# A nanobody against a DUF433 domain-containing protein

The target is a DUF433 domain-containing protein from Cyanophyceae.

Target sequence: MTLDNYFEFLAPNDIRIKGHRIGIETILHEYLFKAKTAEEIAQTYKTLTLEQIYATILYYLQNQESVNQYIENWLNWSHEQ

Starting nanobody, numbered sequentially along the chain: EVQLVESGGGQVETGGSLRLSCQASGSISSLDIMAWFRQRPGKEREFVATIIIPSGVTTYGSSVKGRFTISRDNAKSTVYLQMNSLKPEDTAVYYCYALRAARNSWGQGTQVTVSS

Backbone model:
Amino acid sequence: MTLDNYFEFLAPNDIRIKGHRIGIETILHEYLFKAKTAEEIAQTYKTLTLEQIYATILYYLQNQESVNQYIENWLNWSHEQ
Amino acid sequence: EVQLVESGGGQVETGGSLRLSCQASGSISSLDIMAWFRQRPGKEREFVATIIIPSGVTTYGSSVKGRFTISRDNAKSTVYLQMNSLKPEDTAVYYCYALRAARNSWGQGTQVTVSS
Repeated sequence: MTLDNYFEFLAPNDIRIKGHRIGIETILHEYLFKAKTAEEIAQTYKTLTLEQIYATILYYLQNQESVNQYIENWLNWSHEQ
Repeated sequence: EVQLVESGGGQVETGGSLRLSCQASGSISSLDIMAWFRQRPGKEREFVATIIIPSGVTTYGSSVKGRFTISRDNAKSTVYLQMNSLKPEDTAVYYCYALRAARNSWGQGTQVTVSS
């Protein structure tokens, strides 16, 4: 599995699931902070496949420090809006 | 919370093989991902292999791909790491890891030592 192929890296603070406007921060917020399973996330975001959701979780596991910073930066940005 | 216990570590010669086991305290069928990480002497902990539990899809770190195989046995609540063609640089403490949503668990680690 080549994880980078699942994503579109638009900017350092803007990584989206390829073919969708949904950013990894949206999926990871559901998974990490709302404690939803991958299956529950798929029920909420019906345009996404379980494969895309798991690829996002794996990207997080393989890049935890940078993705944690990415999510923190995204959270700070959303509060300013 | 799942508790994880690794076993199967030990000393082996270069080119040899070992199989690590990770016994979970409960069913693994409800987990999202199980994985192996390792910490080599003087290095940070690094990713080795993952398995997505529902689908069985696996991924590997570049340094172990083709030599290591992660697998599972849901009936035994166990995940394995088959390590072949071992090299001295594979010497490390190997950790089992389990993930379900916001909850993760680490095993205590098992030492693998590969002698030249």

All structures and effects reported here come from computer prediction, not measurement.

## CDR1, CDR2 and the target's helices

The first candidate, D32M with P54A, is expected to be a much weaker binder than the start. Binder D32 in CDR1 hydrogen-bonds to target Y31, and both it and P54 in CDR2 lie against target Y54. Methionine avoids the like-charge pairing with nearby target E39 but gives up the polar group, which may matter more. The variant cannot be placed confidently on the target, so the start remains the working design.

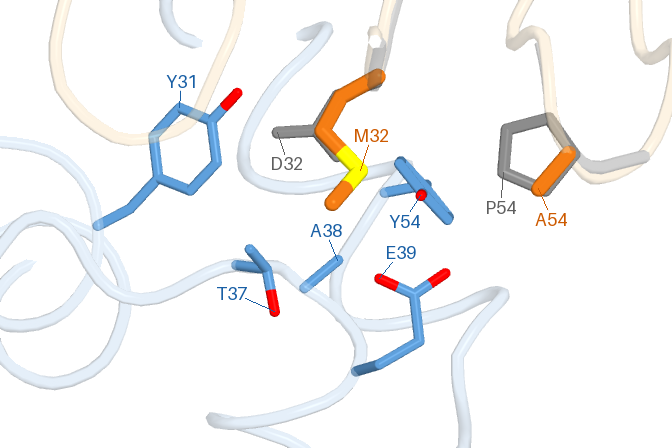
D32M and P54A on the earlier pose near target Y31, E39 and Y54, with old side chains gray, new ones orange and target residues blue. In every panel, a dashed line is a polar contact in that particular model; the text goes by what most predictions agree on, which may be fewer bonds.

I33T with T50L also gives a much weaker expected binder. Binder I33 in CDR1 covers the hydrophobic helical residues I57, L58 and L61 of the target, and T50 in CDR2 rests on target L58. No reliable complex emerges. Threonine may be too small and polar for the first site, or leucine too large for the second.

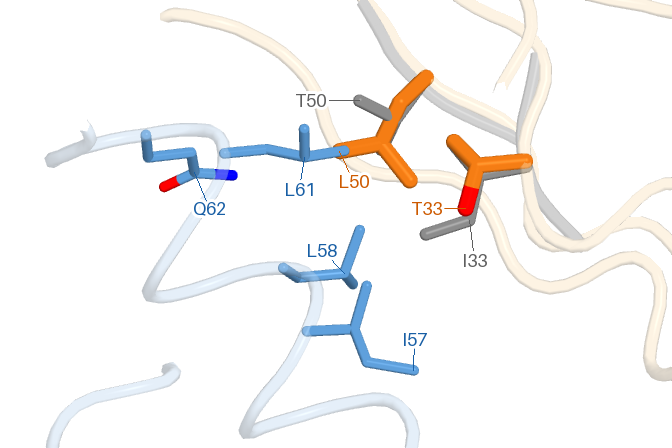
I33T and T50L on the earlier pose, with target I57, L58, L61 and Q62.

## CDR3 and the surface around target Y31

With Y97T and R100T, both in CDR3, the nanobody is expected to bind much more weakly and has no dependable pose. Binder Y97 lies against target L61, whereas R100 only grazes target Y31 and T37. Losing the aromatic ring seems the likelier cause, though the swaps are not separated.

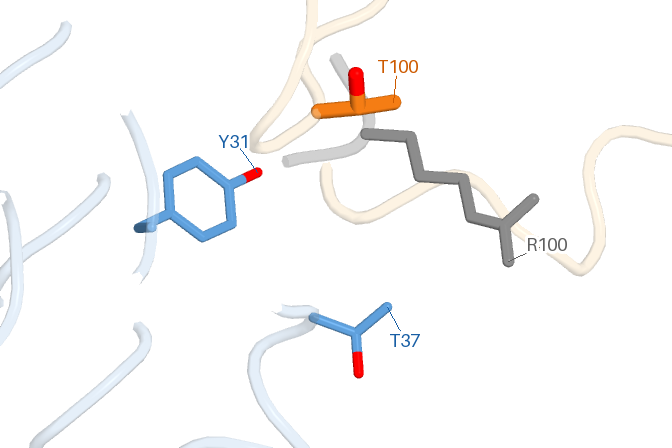
R100T on the earlier pose, beside target Y31 and T37.

The candidate carrying L99I and A102G is expected to be a stronger binder. Binder I99 meets target Y31 and L61, as leucine did. G102 gives up alanine's contact with target L32 but keeps the backbone-to-backbone hydrogen bond with target Y31. Elsewhere, binder I33 reaches target Y54 and A101 reaches target T37, suggesting that the loops settle more closely. The pair becomes part of the working design.

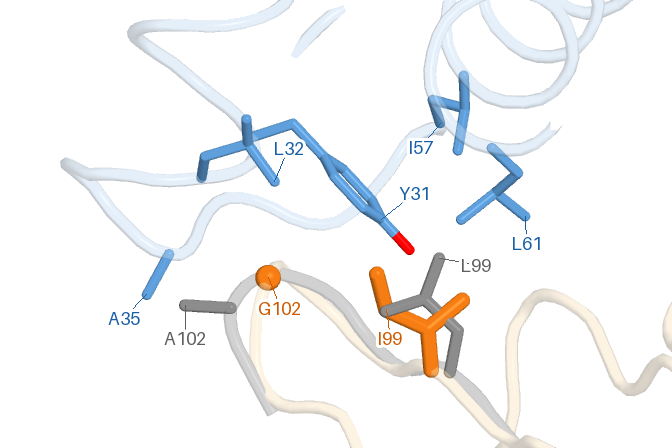
L99I and A102G among target Y31, L32, A35, I57 and L61.

Combining D32F with I99Y makes for a much weaker expected binder. In the working design, binder D32 hydrogen-bonds to target Y31 and Y54, which phenylalanine's side chain cannot do. Tyrosine may also overfill the space that binder I99 occupies between target Y31 and L61. The variant's placement is uncertain, and neither swap stays.

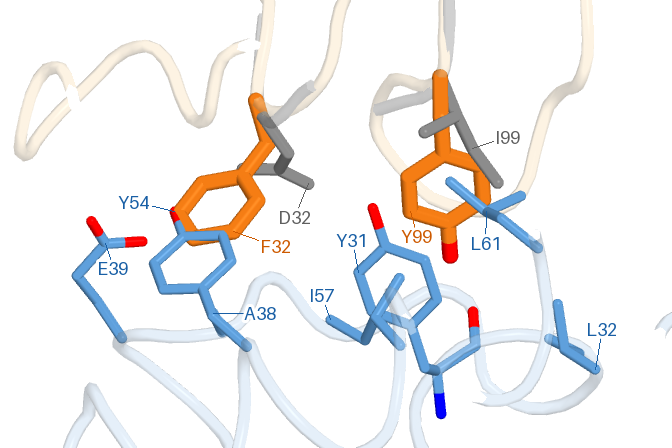
D32F and I99Y on the earlier pose, near target Y31, E39, Y54 and L61.

## The hydrophobic patch at target L58 and L61

I52L together with Y97M is expected to bind much more weakly. Binder I52 in CDR2 fits against target Y54 and L58, and Y97 against target L61. Both replacements are hydrophobic, yet no confident complex forms. This suggests that shape matters here, whether isoleucine's branching or tyrosine's flat ring.

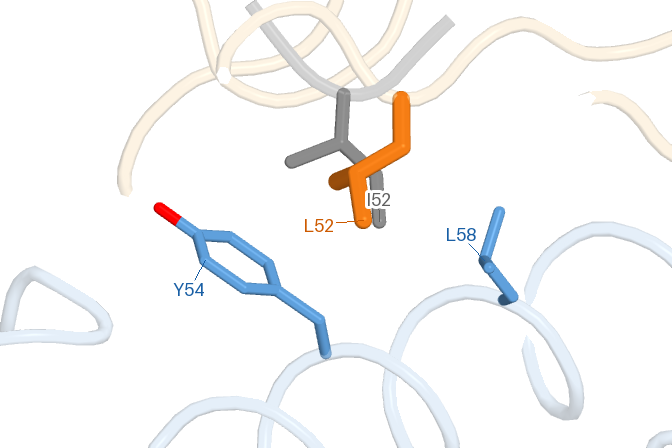
I52L beside target Y54 and L58.

A much weaker binder is also expected from T50I with A101S, which yields no trustworthy pose. Isoleucine replaces the hydroxyl of binder T50 with extra bulk beside target L58. Binder A101 makes a backbone hydrogen bond to target Y31 and nestles against the target loop A35, K36 and T37, where serine's hydroxyl may lack a partner.

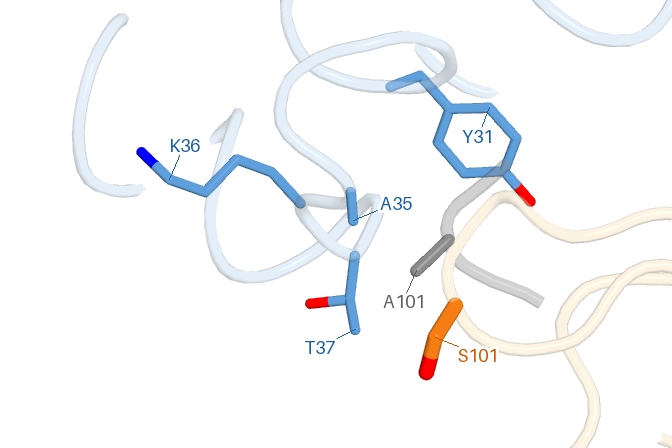
A101S on the earlier pose, with target Y31, A35, K36 and T37.

## The target loop from A35 to T37

The pairing of I99L and A101G is expected to be a much weaker binder. Binder L99 keeps its contact with target Y31 but loses L61. G101 merely brushes target Y31 and the loop, without the earlier hydrogen bond, and binder I33 slips off target Y54. Adjacent glycines at binder positions 101 and 102 plausibly leave CDR3 too flexible, with too little surface to offer.

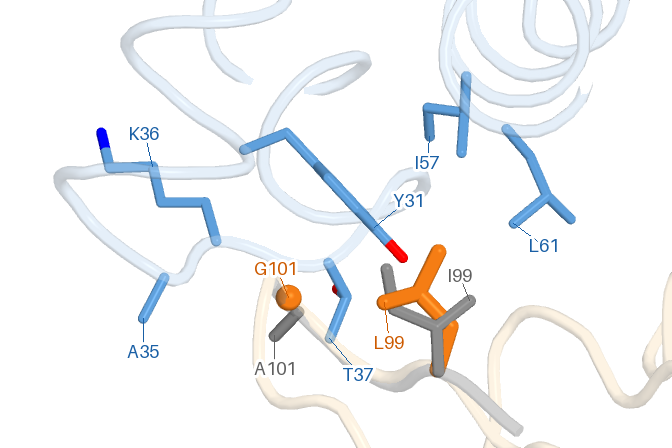
A101G and I99L with target Y31, the A35–T37 loop, I57 and L61.

For I99Y with A101W, the expectation is again a much weaker binder. Large rings replace compact side chains that sat against target Y31 and L61 and against the target loop. Crowding is a reasonable guess, but there is no credible pose in which to check it.

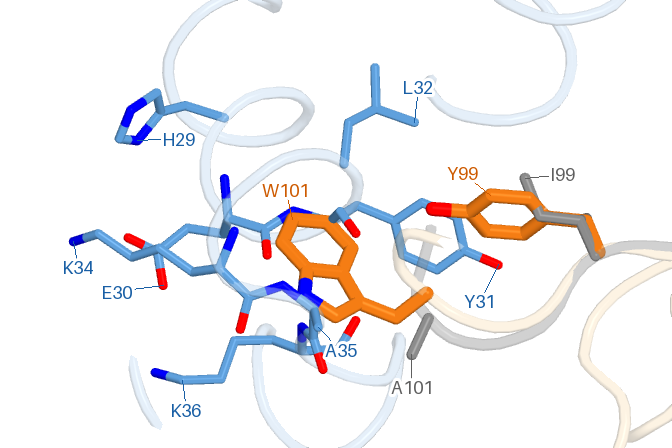
A101W and I99Y on the earlier pose, near target Y31, L32, A35 and K36.

P54F with A101P produces a candidate expected to be a stronger binder. Binder F54 has no lasting target contact, although proline there touched target Y54. P101 loses the backbone hydrogen bond to target Y31 but lies against that residue as well as A35, K36 and T37. Binder D32 is also no longer close to the like charge of target E39. Proline's ring may stiffen CDR3 while filling the site, though the gain belongs to the pair, and both swaps enter the working design.

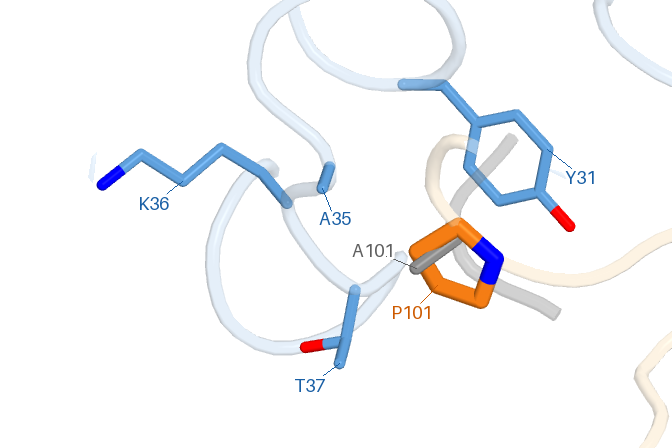
A101P against target Y31, A35, K36 and T37.

## Hydrogen bonds to target Y31 and Q62

Adding T59F and G102P is expected to give a much weaker binder. Binder T59 in CDR2 trades its hydrogen bond to target Q62 for contact with target L58. Proline has no backbone NH to donate, and at binder position 102 the bond to target Y31 disappears, leaving only a glancing touch on target L32 and A35. Binder P101 gains target L32, but I33 loses target I57 and L58 and I99 loses target Y31, so the disturbance appears to spread.

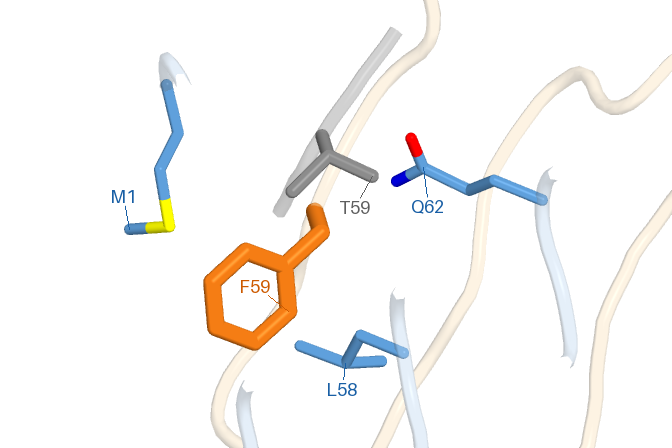
T59F with target M1, L58 and Q62.

The candidate with P101H and G102A is expected to bind much more weakly, and its position on the target is unresolved. Alanine at binder position 102 supported the backbone bond to target Y31 in the start. Suspicion therefore falls more on histidine, which is larger and more polar than the proline tucked against the target loop.

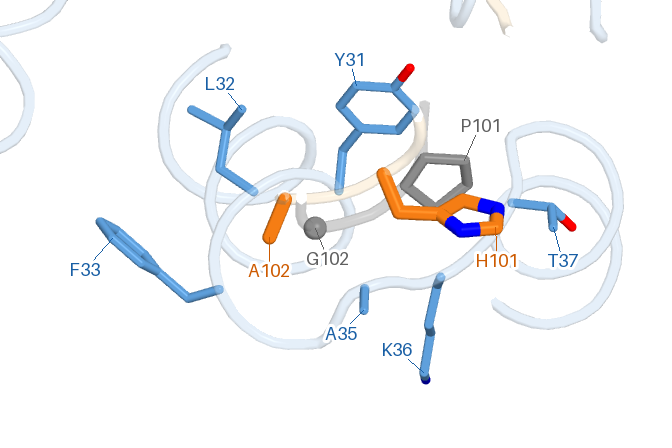
P101H and G102A near target Y31, L32 and the A35–T37 loop.

From D32R and P101K comes another much weaker expected binder, with no convincing pose. Arginine could in principle pair with target E39, but it is far longer than binder D32 and cannot accept a hydrogen bond as aspartate does beside target Y31. Lysine replaces the compact binder P101 with a flexible positive charge near target K36, which may also be unfavorable.

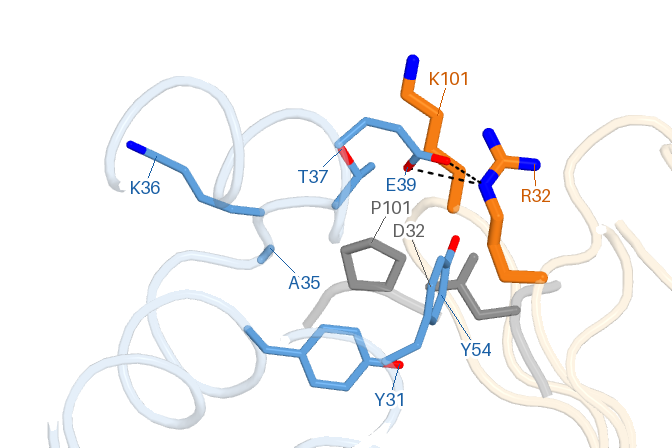
D32R and P101K with target Y31, K36, T37, E39 and Y54.

D32G plus Y97G is likewise expected to be a much weaker binder. The swaps strip away the binder side chain that meets target Y31 and Y54 and the ring that covers target L61. No dependable complex remains, perhaps because glycine leaves both sites unfilled.

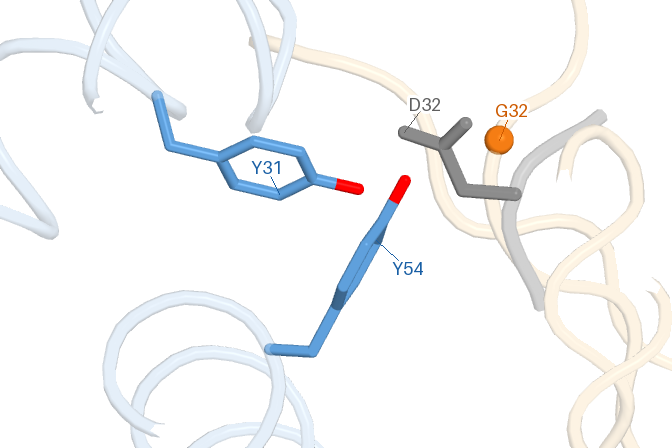
D32G beside target Y31 and Y54.

## CDR3 and CDR2 across the interface

Restoring two starting residues through I99L and P101A is expected to give a weaker binder. Binder L99 still meets target Y31 and L61. A101 regains its backbone bond to target Y31 and keeps the loop contacts, though it no longer rests against that tyrosine, and binder V57 and T59 pick up target M1. The contacts do not clearly explain the decline; the more constrained isoleucine and proline may hold CDR3 in shape better. Both stay in the working design.

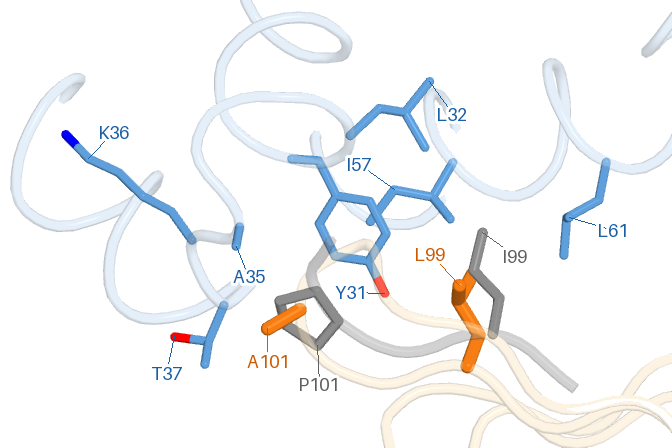
P101A and I99L with target Y31, the A35–T37 loop and L61.

When T59L accompanies G102V, a much weaker binder is expected and no clear pose is found. Leucine cannot reproduce the side-chain hydrogen bond from binder T59 to target Q62. Valine's branched side chain may hinder the close backbone approach that binder G102 makes to target Y31.

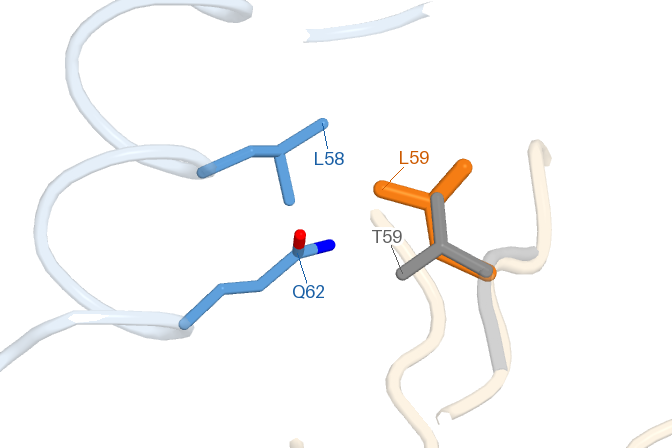
T59L on the earlier pose, beside target L58 and Q62.

R100W with N104S, both in CDR3, is expected to make a stronger binder. Binder W100 only skims target Y31, as arginine did, and S104 loses asparagine's faint touch on target Y60. The contacts offer no explanation, although an indirect effect on loop shape is possible. The working design takes on both swaps.

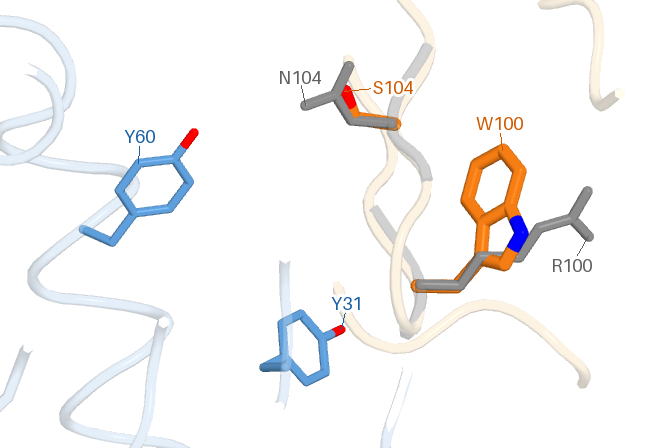
R100W and N104S with target Y31 and Y60.

The CDR2 pair T50G and F54M is expected to be a weaker binder. Glycine loses the contact of binder T50 with target L58, while M54, like phenylalanine, stays largely clear of the target. Binder framework residues F37 and F47 now reach target L61, and binder T59 reaches target L58. These contacts apparently fail to compensate, and the working design is unchanged.

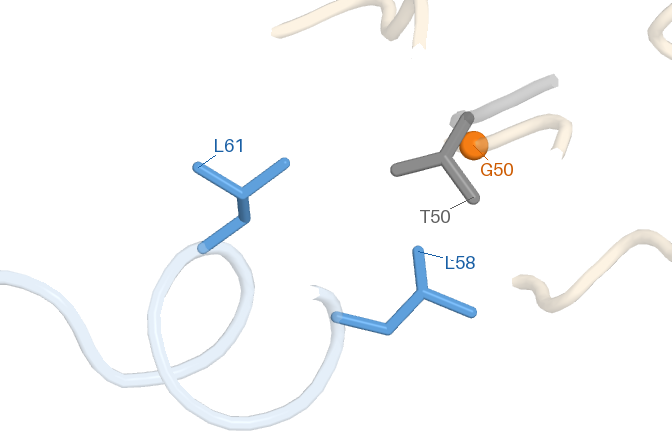
T50G near target L58 and L61.

## What the target wants from a binder

The best design carries P54F, L99I, R100W, A101P, A102G and N104S. It has a confidently predicted interface and is expected to be a much stronger binder than the start.

Its sequence: EVQLVESGGGQVETGGSLRLSCQASGSISSLDIMAWFRQRPGKEREFVATIIIFSGVTTYGSSVKGRFTISRDNAKSTVYLQMNSLKPEDTAVYYCYAIWPGRSSWGQGTQVTVSS

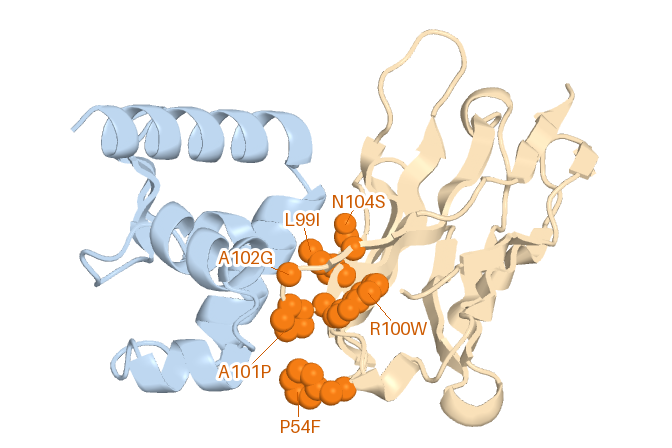
The final complex, with the target pale blue, the binder pale orange and side chains that differ from the start as orange spheres.

Because every candidate changes two positions, preferences at individual sites are inferences. The predictions favor closely fitted hydrophobic cover for the target's helices: binder I33 on target I57, L58 and L61, binder I52 on target Y54 and L58, and binder Y97 on target L61. Binder I99 spans target Y31, Y60 and L61, while the modest-sized T50 sits on target L58.

They also favor keeping the polar anchors. Binder D32 hydrogen-bonds to target Y31 and Y54, binder T59 to target Q62, and the backbone of binder G102 to that of target Y31. Against the target's A35–T37 loop, binder position 101 does best with a compact nonpolar residue, proline or, apparently less well, alanine. Binder positions 54, 100 and 104 end up with little direct contact, so their roles remain unclear.

The predictions argue against replacing binder D32, T59 or Y97, resizing T50, or putting tyrosine at 99. They also disfavor glycine, polar or bulky side chains at binder position 101, and proline or valine at 102.